Side-chain edits in a minibinder against a DUF2249 domain-containing protein

The target is a DUF2249 domain-containing protein from the Terrabacteria group.

Target sequence: MPPEADALVDGLTRTVARACRQLAEAGHPHQAGQLAADAWVLLRSTHPAQAQRLDGAMHHAARLEKQHPTAPGALTRTAPLAPTTPTSPETAMPQDDRIIDVRAEIPRTRHALIFETFAELPAGTAFVLVNDHDPKPLYYQLAAENTDQFTWDYLEEGPEVWRVRIGTREAA

Starting minibinder: GYDYEEYENLTDEDDEEKEDIRIKYLSELQKFLSDPNYEEGVVGLLRFVRSRGVEPKYLFMIALDVMENEELAKRVLDRVLA

A model of the two together, with the target as the first chain:
């Protein structure tokens, strides 16, 4: 690859990551995380080292979103904060969803396992991710790669155990 | 020990330096984090990166990124700096 093209990609990636961090600190961590993930998707196959900068920006945004969840009255729902939470008659009922517990997985393999599980989900089904921390950066990544919406429902929010139900929209 | 309040005052330049360090040692990061005992792998990684002259604040930032758990990252860093 030409050295000048790599330097340009590096400079643009640093600029985008900085902008995302500043946007998050300006009170828009959800949007910042999503923008960082959008850029990450563009880079991850060809410039994985540079994509790592966007991964850092996603984690920064997730930490700020956790500390400062969307304030009441801050927005009139102009951007997606999360996929629709199921409150229909079939919600709240225990489902025979596969459980994917990544706490025993080494972090390097966690993302691959989760994305493979999601990609193999039958339409209208879900799995439950069990994690030792808030998996919010995964939300940003799934949203960036799946422009069609998915579902994301927190079932347990720590502090030691986090459970999130992740599903496809096409209900049977 | 590391003063964890310093982490709360990190700048954009600090974040960029942390990412530069992670990229510089990317192959070592991948190797250490393949340890079946993940916490020991992170300890080994941080000891290696520290041996290269990296300051404790960046060691903590790296630990947070790879462990995604503040309590575990503090425990690991305390072991490295002990």
């Amino acid at each position: 690859m030409p050295p000048e093209a790599d330097a340009l990609v590096d400079g643009l990636t640093r600029t985008v990551a900085r902008a995302c961090r500043q946007l998050a600190e300006a009170g828009h961590p959800h949007q910042a995380g999503q923008l960082a993930a959008d850029a990450w998707v563009l880079l991850r196959s060809t410039h994985p080292a540079q994509a790592q900068r966007l991964d850092g920006a996603m984690h920064h945004a997730a930490r700020l979103e956790k500390q400062h969840p969307t304030a009441p009255g801050a927005l009139t729902r102009t951007a997606p904060l999360a996929p629709t939470t199921p409150t229909s008659p079939e919600t709240a009922m225990p489902q025979d969803d596969r459980i994917i517990d990544v706490r025993a997985e080494i972090p390097r393999t966690r993302h691959a396992l989760i994305f493979e599980t999601f990609a193999e989900l039958p339409a209208g089904t879900a799995f439950v991710l069990v994690n030792d921390h808030d998996p919010k950066p995964l939300y940003y990544q799934l949203a960036a790669e799946n422009t069609d919406q998915f579902t994301w429902d927190y079932l347990e929010e720590g502090p030691e155990v986090w459970r999130v139900r992740i599903g496809t929209r096409e209900a049977a | 020990g590391y003063d964890y309040e310093e982490y709360e005052n990190l700048t954009d330049e600090d974040d960029e330096e942390k990412e530069d360090i992670r990229i510089k040692y990317l192959s070592e990061l991948q190797k250490f984090l393949s340890d079946p005992n993940y916490e020991e792998g992170v300890v080994g990684l941080l000891r290696f990166v520290r041996s290269r002259g990296v300051e404790p604040k960046y060691l903590f930032m790296i630990a947070l990124d790879v462990m995604e758990n503040e309590e575990l990252a503090k425990r690991v860093l305390d072991r490295v700096l002990a």

All structures and binding effects described here are computed, and none has been measured.

1. All told, the p.Glu68His+p.Asn69Tyr mutant is predicted to bind the target more weakly than the starting design, our first incumbent. In that design, the binder's loop residue Glu68 hydrogen-bonds to and rests against target His59 and His133, while its neighbor Asn69 grazes target Asp132. The edits remove a negative charge and add two rings. The mutant cannot be placed reliably on the target, and neither edit can be blamed alone.

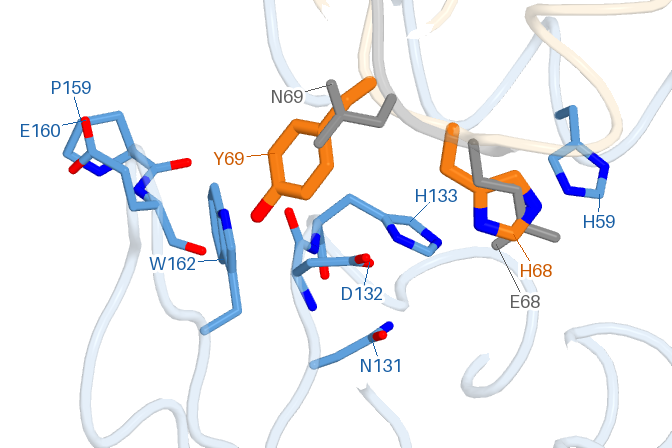
The p.Glu68His+p.Asn69Tyr mutant overlaid on the incumbent's pose near target His59, Asp132 and His133, with old side chains gray, new ones orange and target residues blue. Here and below, any dashes link polar atoms that lie close in one sampled model; the description keeps to bonds found in a majority of the models.

2. Predicted affinity following p.Leu72Arg, with the incumbent as reference, is maintained. Leu72, in the binder's fifth helix, only brushes target Asp132. An arginine could in principle pair with that acid, but the modelled complex is too uncertain to show whether it does. The edit is not carried forward.

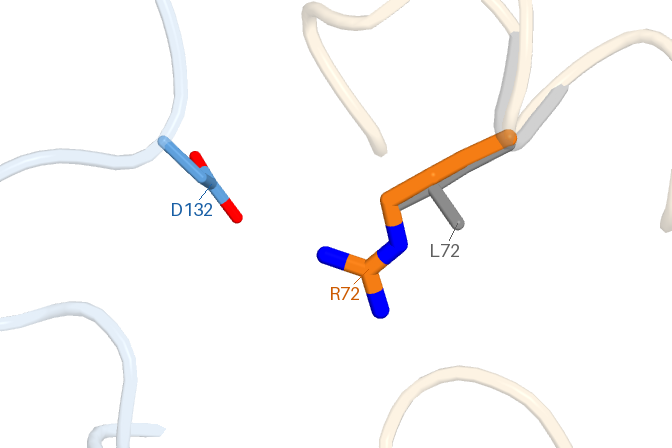
The p.Leu72Arg edit on the incumbent's pose, beside target Asp132.

3. With p.Asp12Leu, the design is expected to be a poorer binder than the incumbent. Asp12, in the binder's second helix, lies against target Arg18 and hydrogen-bonds to target Gln22. A leucine side chain offers neither charge nor hydrogen bonding, which may be the cost in this arrangement, although its own contacts are unresolved.

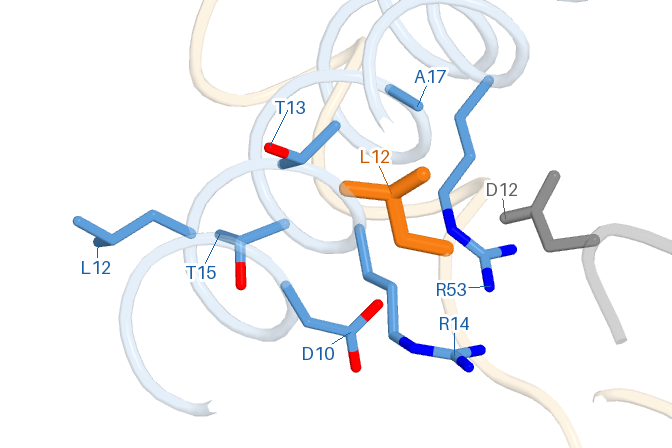
An overlay of p.Asp12Leu, with target residues including Asp10, Arg14 and Arg53.

4. On balance, the p.Tyr38Trp mutant is computed to bind about as well as the incumbent, which stays. Tyr38, in the binder's third helix, sits against target Pro107. Aromatic rings often stack well on proline, so tryptophan may do the same job, but there is no dependable pose to confirm it.

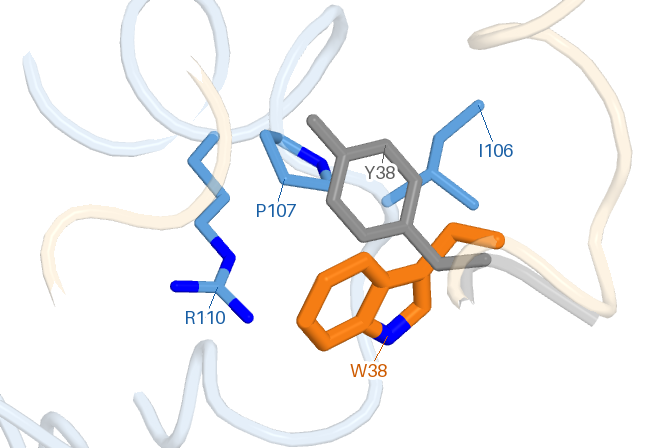
An overlay of p.Tyr38Trp near target Ile106, Pro107 and Arg110.

5. Modelled affinity after p.Arg22Ser decreases relative to the incumbent. Arg22, on the binder's second helix, leans on target Gln52. Serine is far shorter and probably cannot span that gap. This is an inference from the old contact, since the mutant's position on the target is uncertain.

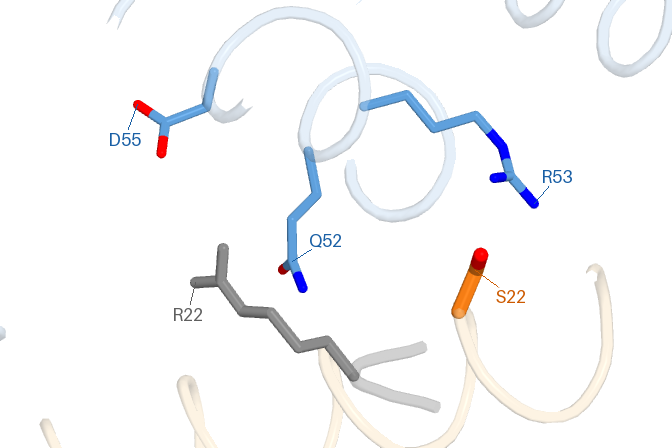
The p.Arg22Ser edit on the incumbent's pose, with target Gln52, Arg53 and Asp55.

6. Putting p.Asp15Gly in the design likely makes it a poorer binder than the incumbent, by prediction. Binder Asp15 both touches target Arg21 and forms a salt bridge with it. Glycine has no side chain for either role, and its flexibility tends to destabilize helices. Either effect could matter, and no trustworthy pose emerges to separate them.

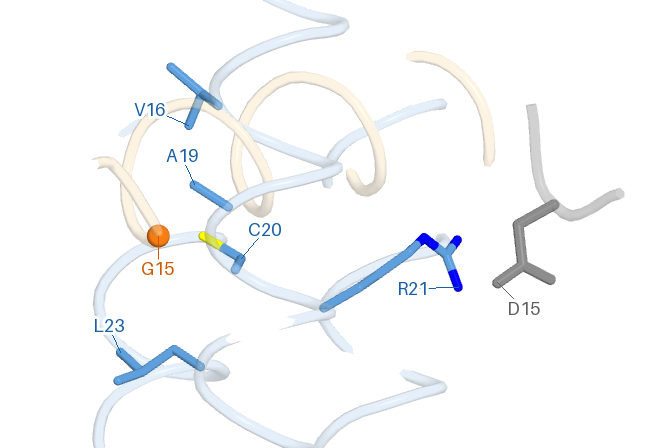
An overlay of p.Asp15Gly, with target Arg21 and nearby Ala19 and Cys20.

7. Overall, the p.Tyr38Ile mutant is predicted to bind more weakly than the incumbent. The binder ring that meets target Pro107 gives way to a shorter, branched side chain whose contacts cannot be assigned. Since tryptophan is tolerated here, the position seems to prefer a broad aromatic face to hydrophobicity alone.

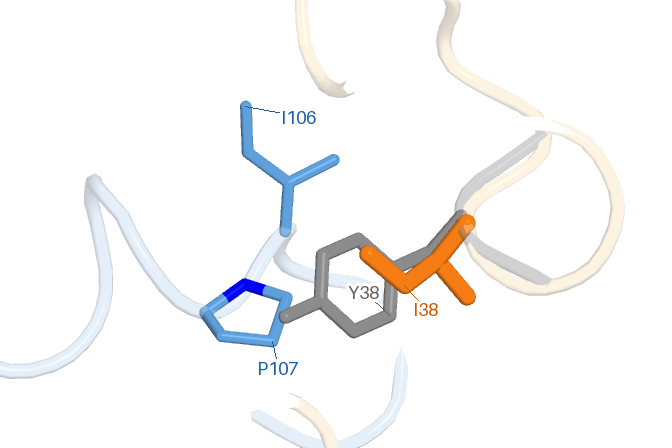
The p.Tyr38Ile edit on the incumbent's pose, next to target Ile106 and Pro107.

8. Computed affinity following p.Ser34Gln falls below the incumbent's. Ser34, in the binder's second helix, makes only glancing contact with target Ile106 and Arg108. The longer glutamine might be hard to accommodate, but the mutant has no reliable placement, and such faint contacts do not explain the result.

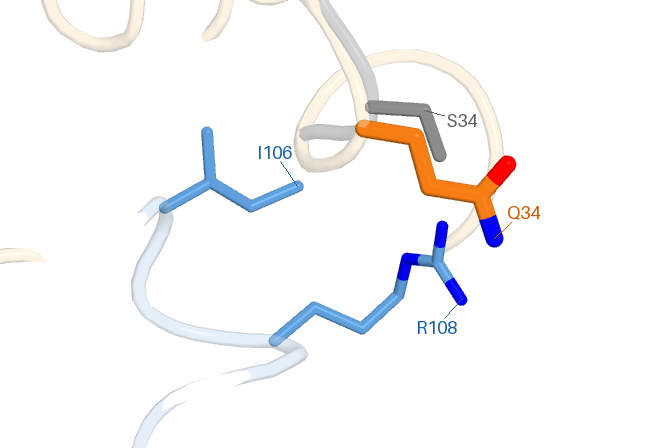
An overlay of p.Ser34Gln with target Ile106 and Arg108.

9. The p.Asp20Ser edit gives what is expected to be a poorer binder than the incumbent. Binder Asp20 forms salt bridges with target Arg14 and Arg53, linking the second helix to separate stretches of the target. The mutant's pose is unsettled, but a neutral serine cannot supply that charge pairing, which plausibly accounts for the drop.

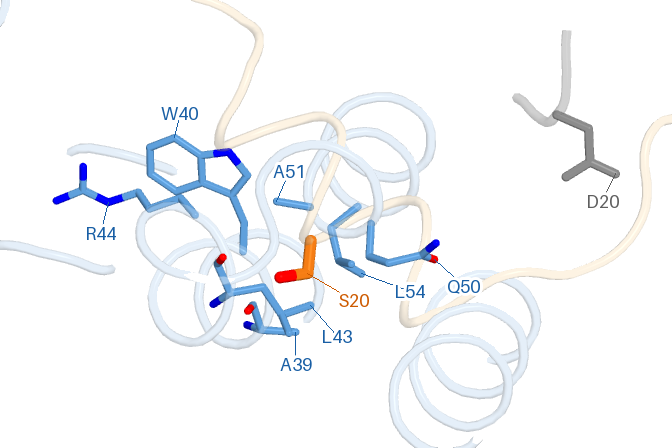
An overlay of p.Asp20Ser, with target residues including Trp40, Arg44 and Gln50.

10. Taken as a whole, the p.Asp15Met+p.Leu33Lys mutant is modelled to bind more weakly than the incumbent. Methionine cannot keep binder Asp15's salt bridge to target Arg21. Farther along the same helix, Leu33 skims target Ile106, and lysine would bring a positive charge toward an arginine-rich patch. Either edit could hurt, and the new contacts remain unknown.

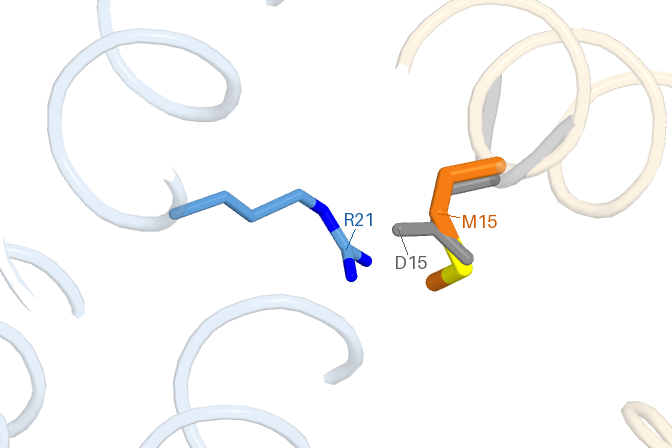
The p.Asp15Met edit on the incumbent's pose, beside target Arg21.

11. With the incumbent as reference, predicted affinity following p.Glu16Ala decreases. Glu16, another acid on the binder's second helix, pairs with target Arg18. Alanine suits a helix well, so the missing charge is a likelier cause than a damaged fold, though the mutant yields no clear binding geometry.

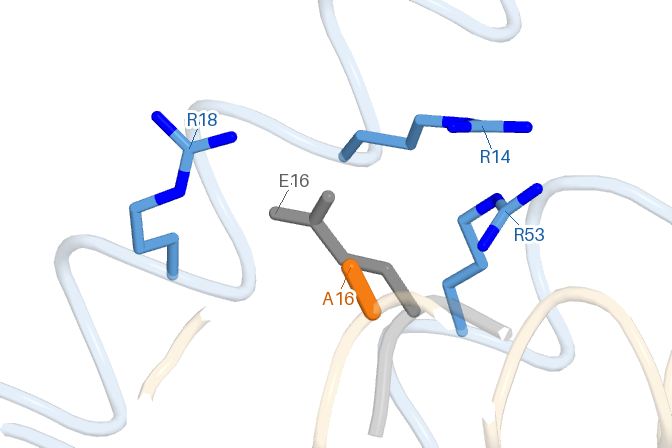
A close-up of p.Glu16Ala with target Arg14, Arg18 and Arg53.

12. With p.Asp12Gln, the prediction is for a poorer binder than the incumbent. Glutamine can still form hydrogen bonds, as binder Asp12 does with target Gln22, but it is longer and offers no negative charge to target Arg18. Where it would sit is unclear. Polarity alone apparently cannot replace aspartate in this design.

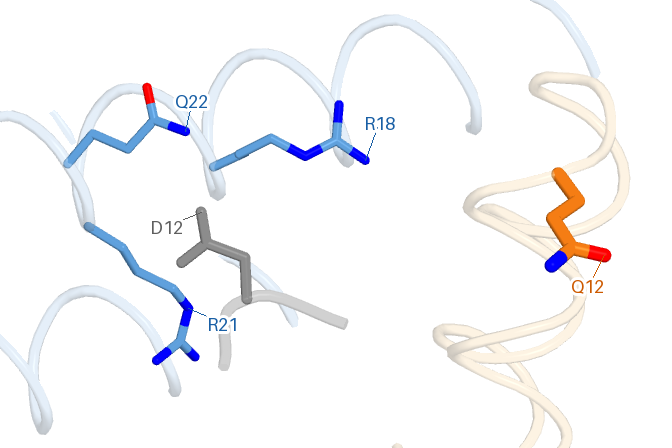
An overlay of p.Asp12Gln near target Arg18, Arg21 and Gln22.

13. All told, the p.Asp12Thr+p.Arg22Asn mutant is expected to bind more weakly, so the starting design remains the incumbent. The binder gives up both the acid beside target Arg18 and Gln22 and the long side chain that reaches target Gln52. No firm pose results. The outcome agrees with earlier edits at both positions, but the share of each is unknown.

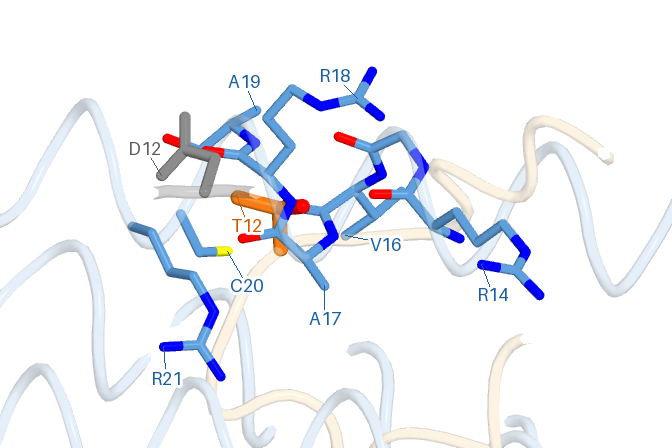
An overlay of p.Asp12Thr with the target stretch from Arg14 to Arg21.

14. Predicted affinity following p.Leu26Tyr increases greatly over the incumbent's. Leu26, on the binder's second helix, contacts only target Ala49, whereas tyrosine spreads across target Pro48, Ala49 and Gln52. The pose shifts as well: binder Arg22 gains a hydrogen bond to target Gln52, while binder Glu68 loses its hydrogen bond to target His59 and its packing against His59 and His133. The larger ring probably seats the helix well enough to outweigh those losses. This mutant becomes the incumbent.

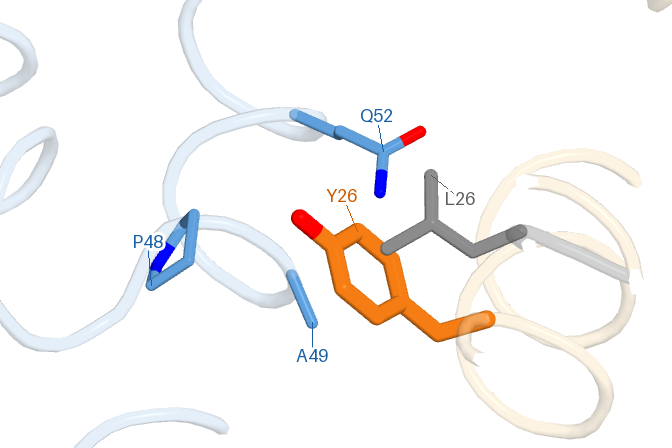
A close-up of p.Leu26Tyr with target Pro48, Ala49 and Gln52.

15. Adding p.Asp12Leu to the Tyr26 design gives a predicted better binder than the incumbent. In the shifted pose, binder Asp12 has no consistent partner. Leucine settles against target Arg21 and Glu25, presumably along their hydrocarbon stems, and binder Tyr38 picks up contact with target Arg108. The same edit is unfavorable in mutant 3, where aspartate has interactions to lose, so its value seems to depend on the pose. It is carried forward with Tyr26.

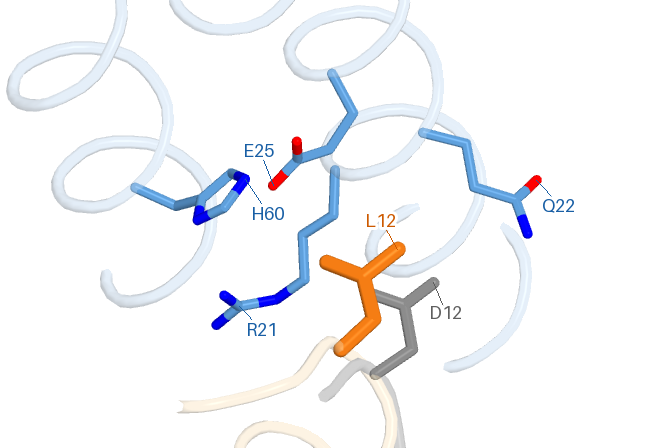
A close-up of p.Asp12Leu with target Arg21, Gln22, Glu25 and His60.

16. Overall, the p.Tyr38Gln mutant is computed to bind more weakly than the incumbent and is set aside. Binder Tyr38 covers target Ile106, Pro107 and Arg108, while glutamine keeps only Ile106. Also lost are binder Leu33's backbone hydrogen bond to target Arg108 and binder Glu16's salt bridge to target Arg14. As with the isoleucine edit, giving up the aromatic surface is the likely problem.

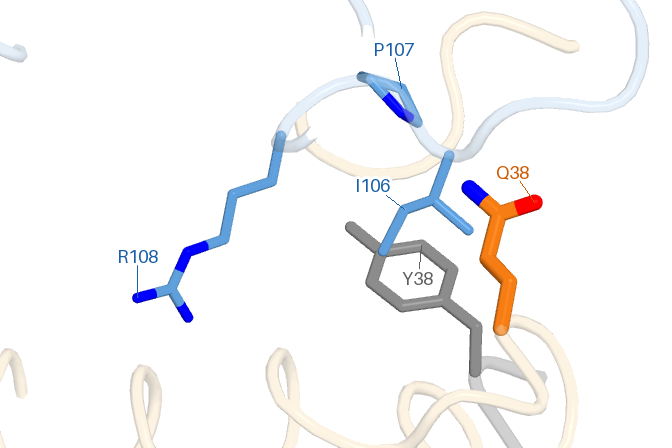
A close-up of p.Tyr38Gln with target Ile106, Pro107 and Arg108.

17. Modelled affinity following p.Asp15Tyr+p.Glu19Asp rises far above the incumbent's. Binder Tyr15 gives up aspartate's salt bridge to target Arg21 but still lies against that residue, and the shorter Asp19 retains glutamate's contact with target Arg53. Elsewhere, binder Ile23 gains contact with target Gln50, and binder Glu16 loses its bridge to target Arg14. An aromatic ring can pair well with arginine, and a shorter acid may let the helix sit closer, but neither edit is tested alone. Both enter the new incumbent.

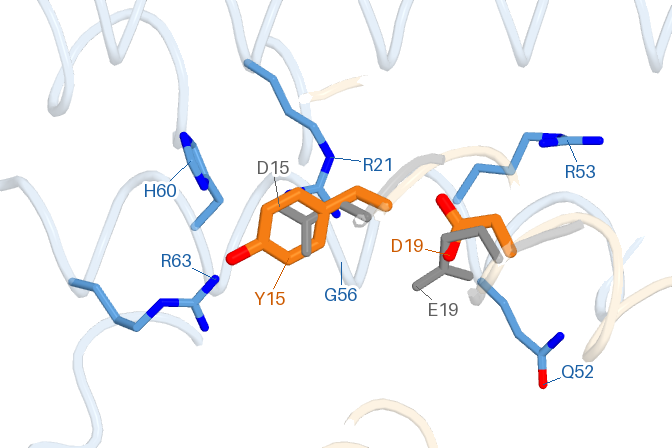
A close-up of p.Asp15Tyr+p.Glu19Asp, with target residues including Arg21, Gln52 and Arg53.

18. With p.Asp19Tyr+p.Ile23Leu, the design is predicted to be a far poorer binder than the incumbent, which stays. Binder Tyr19 touches target Gln52 as well as Arg53, but removes an acid beside that arginine. Binder Leu23 keeps target Ala49 and Gln50 while trading Arg53 for Asp10. Binder Asp20 now also lies near target Asp10, a like-charge pairing, although a similar one between binder Lys18 and target Arg21 disappears. The new repulsion and a disturbed fit around Arg53 may explain the loss, which cannot be pinned on either edit.

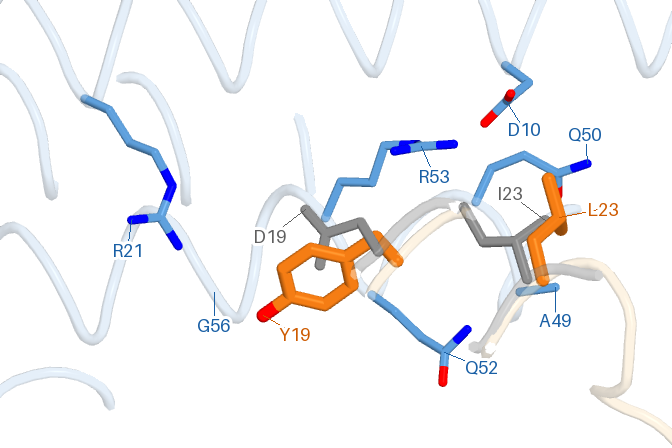
A close-up of p.Asp19Tyr+p.Ile23Leu, with target residues including Asp10, Ala49, Gln50, Gln52 and Arg53.

The best design overall is mutant 17, which carries p.Asp12Leu+p.Asp15Tyr+p.Glu19Asp+p.Leu26Tyr. It is predicted to bind far better than the start, and its interface is modelled with confidence.

Final sequence: GYDYEEYENLTLEDYEEKDDIRIKYYSELQKFLSDPNYEEGVVGLLRFVRSRGVEPKYLFMIALDVMENEELAKRVLDRVLA

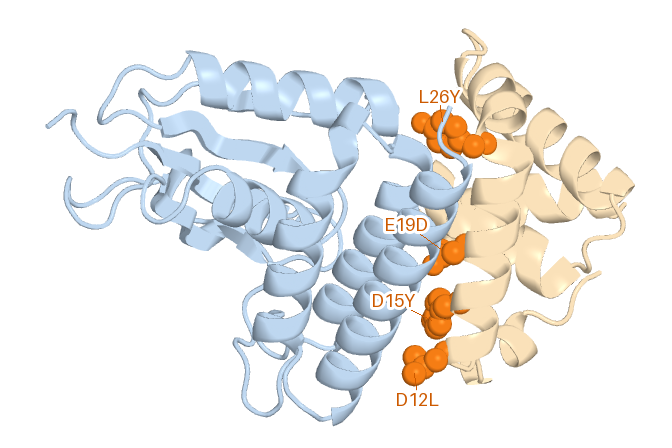
The whole final complex, with the target pale blue, the binder pale orange and the side chains that differ from the start as orange spheres.

What the predictions favor against this target is a binder helix that combines acids with broad packing surfaces. The acids answer the target's arginines: binder Glu16 pairs with Arg18, Asp20 bridges Arg14 and Arg53, and Asp19 lies against Arg53. For packing, the clearest preference is tyrosine at binder position 26, covering target Pro48, Ala49 and Gln52. Beside it, binder Ile23 meets target Ala49, Gln50 and Arg53, and the long binder Arg22 hydrogen-bonds to target Gln52. With Tyr26 in place, the models also favor binder Leu12 and Tyr15 against target Arg21, the latter assessed only together with Asp19.

At a second patch, the target loop and helix around Ile106 and Pro107, the predictions favor an aromatic residue at binder position 38. Nearby, binder Leu33 makes a backbone hydrogen bond to target Arg108, and binder Glu68 rests on target Pro107.

The predictions argue against trimming binder positions 15, 16, 20 or 22 to small residues, removing the ring at 38, lengthening Ser34 to glutamine, or combining Tyr19 with Leu23, which brings Asp20 near target Asp10. They also favor judging each edit in its current pose, since leucine at position 12 helps only in the design where aspartate has already lost its partners.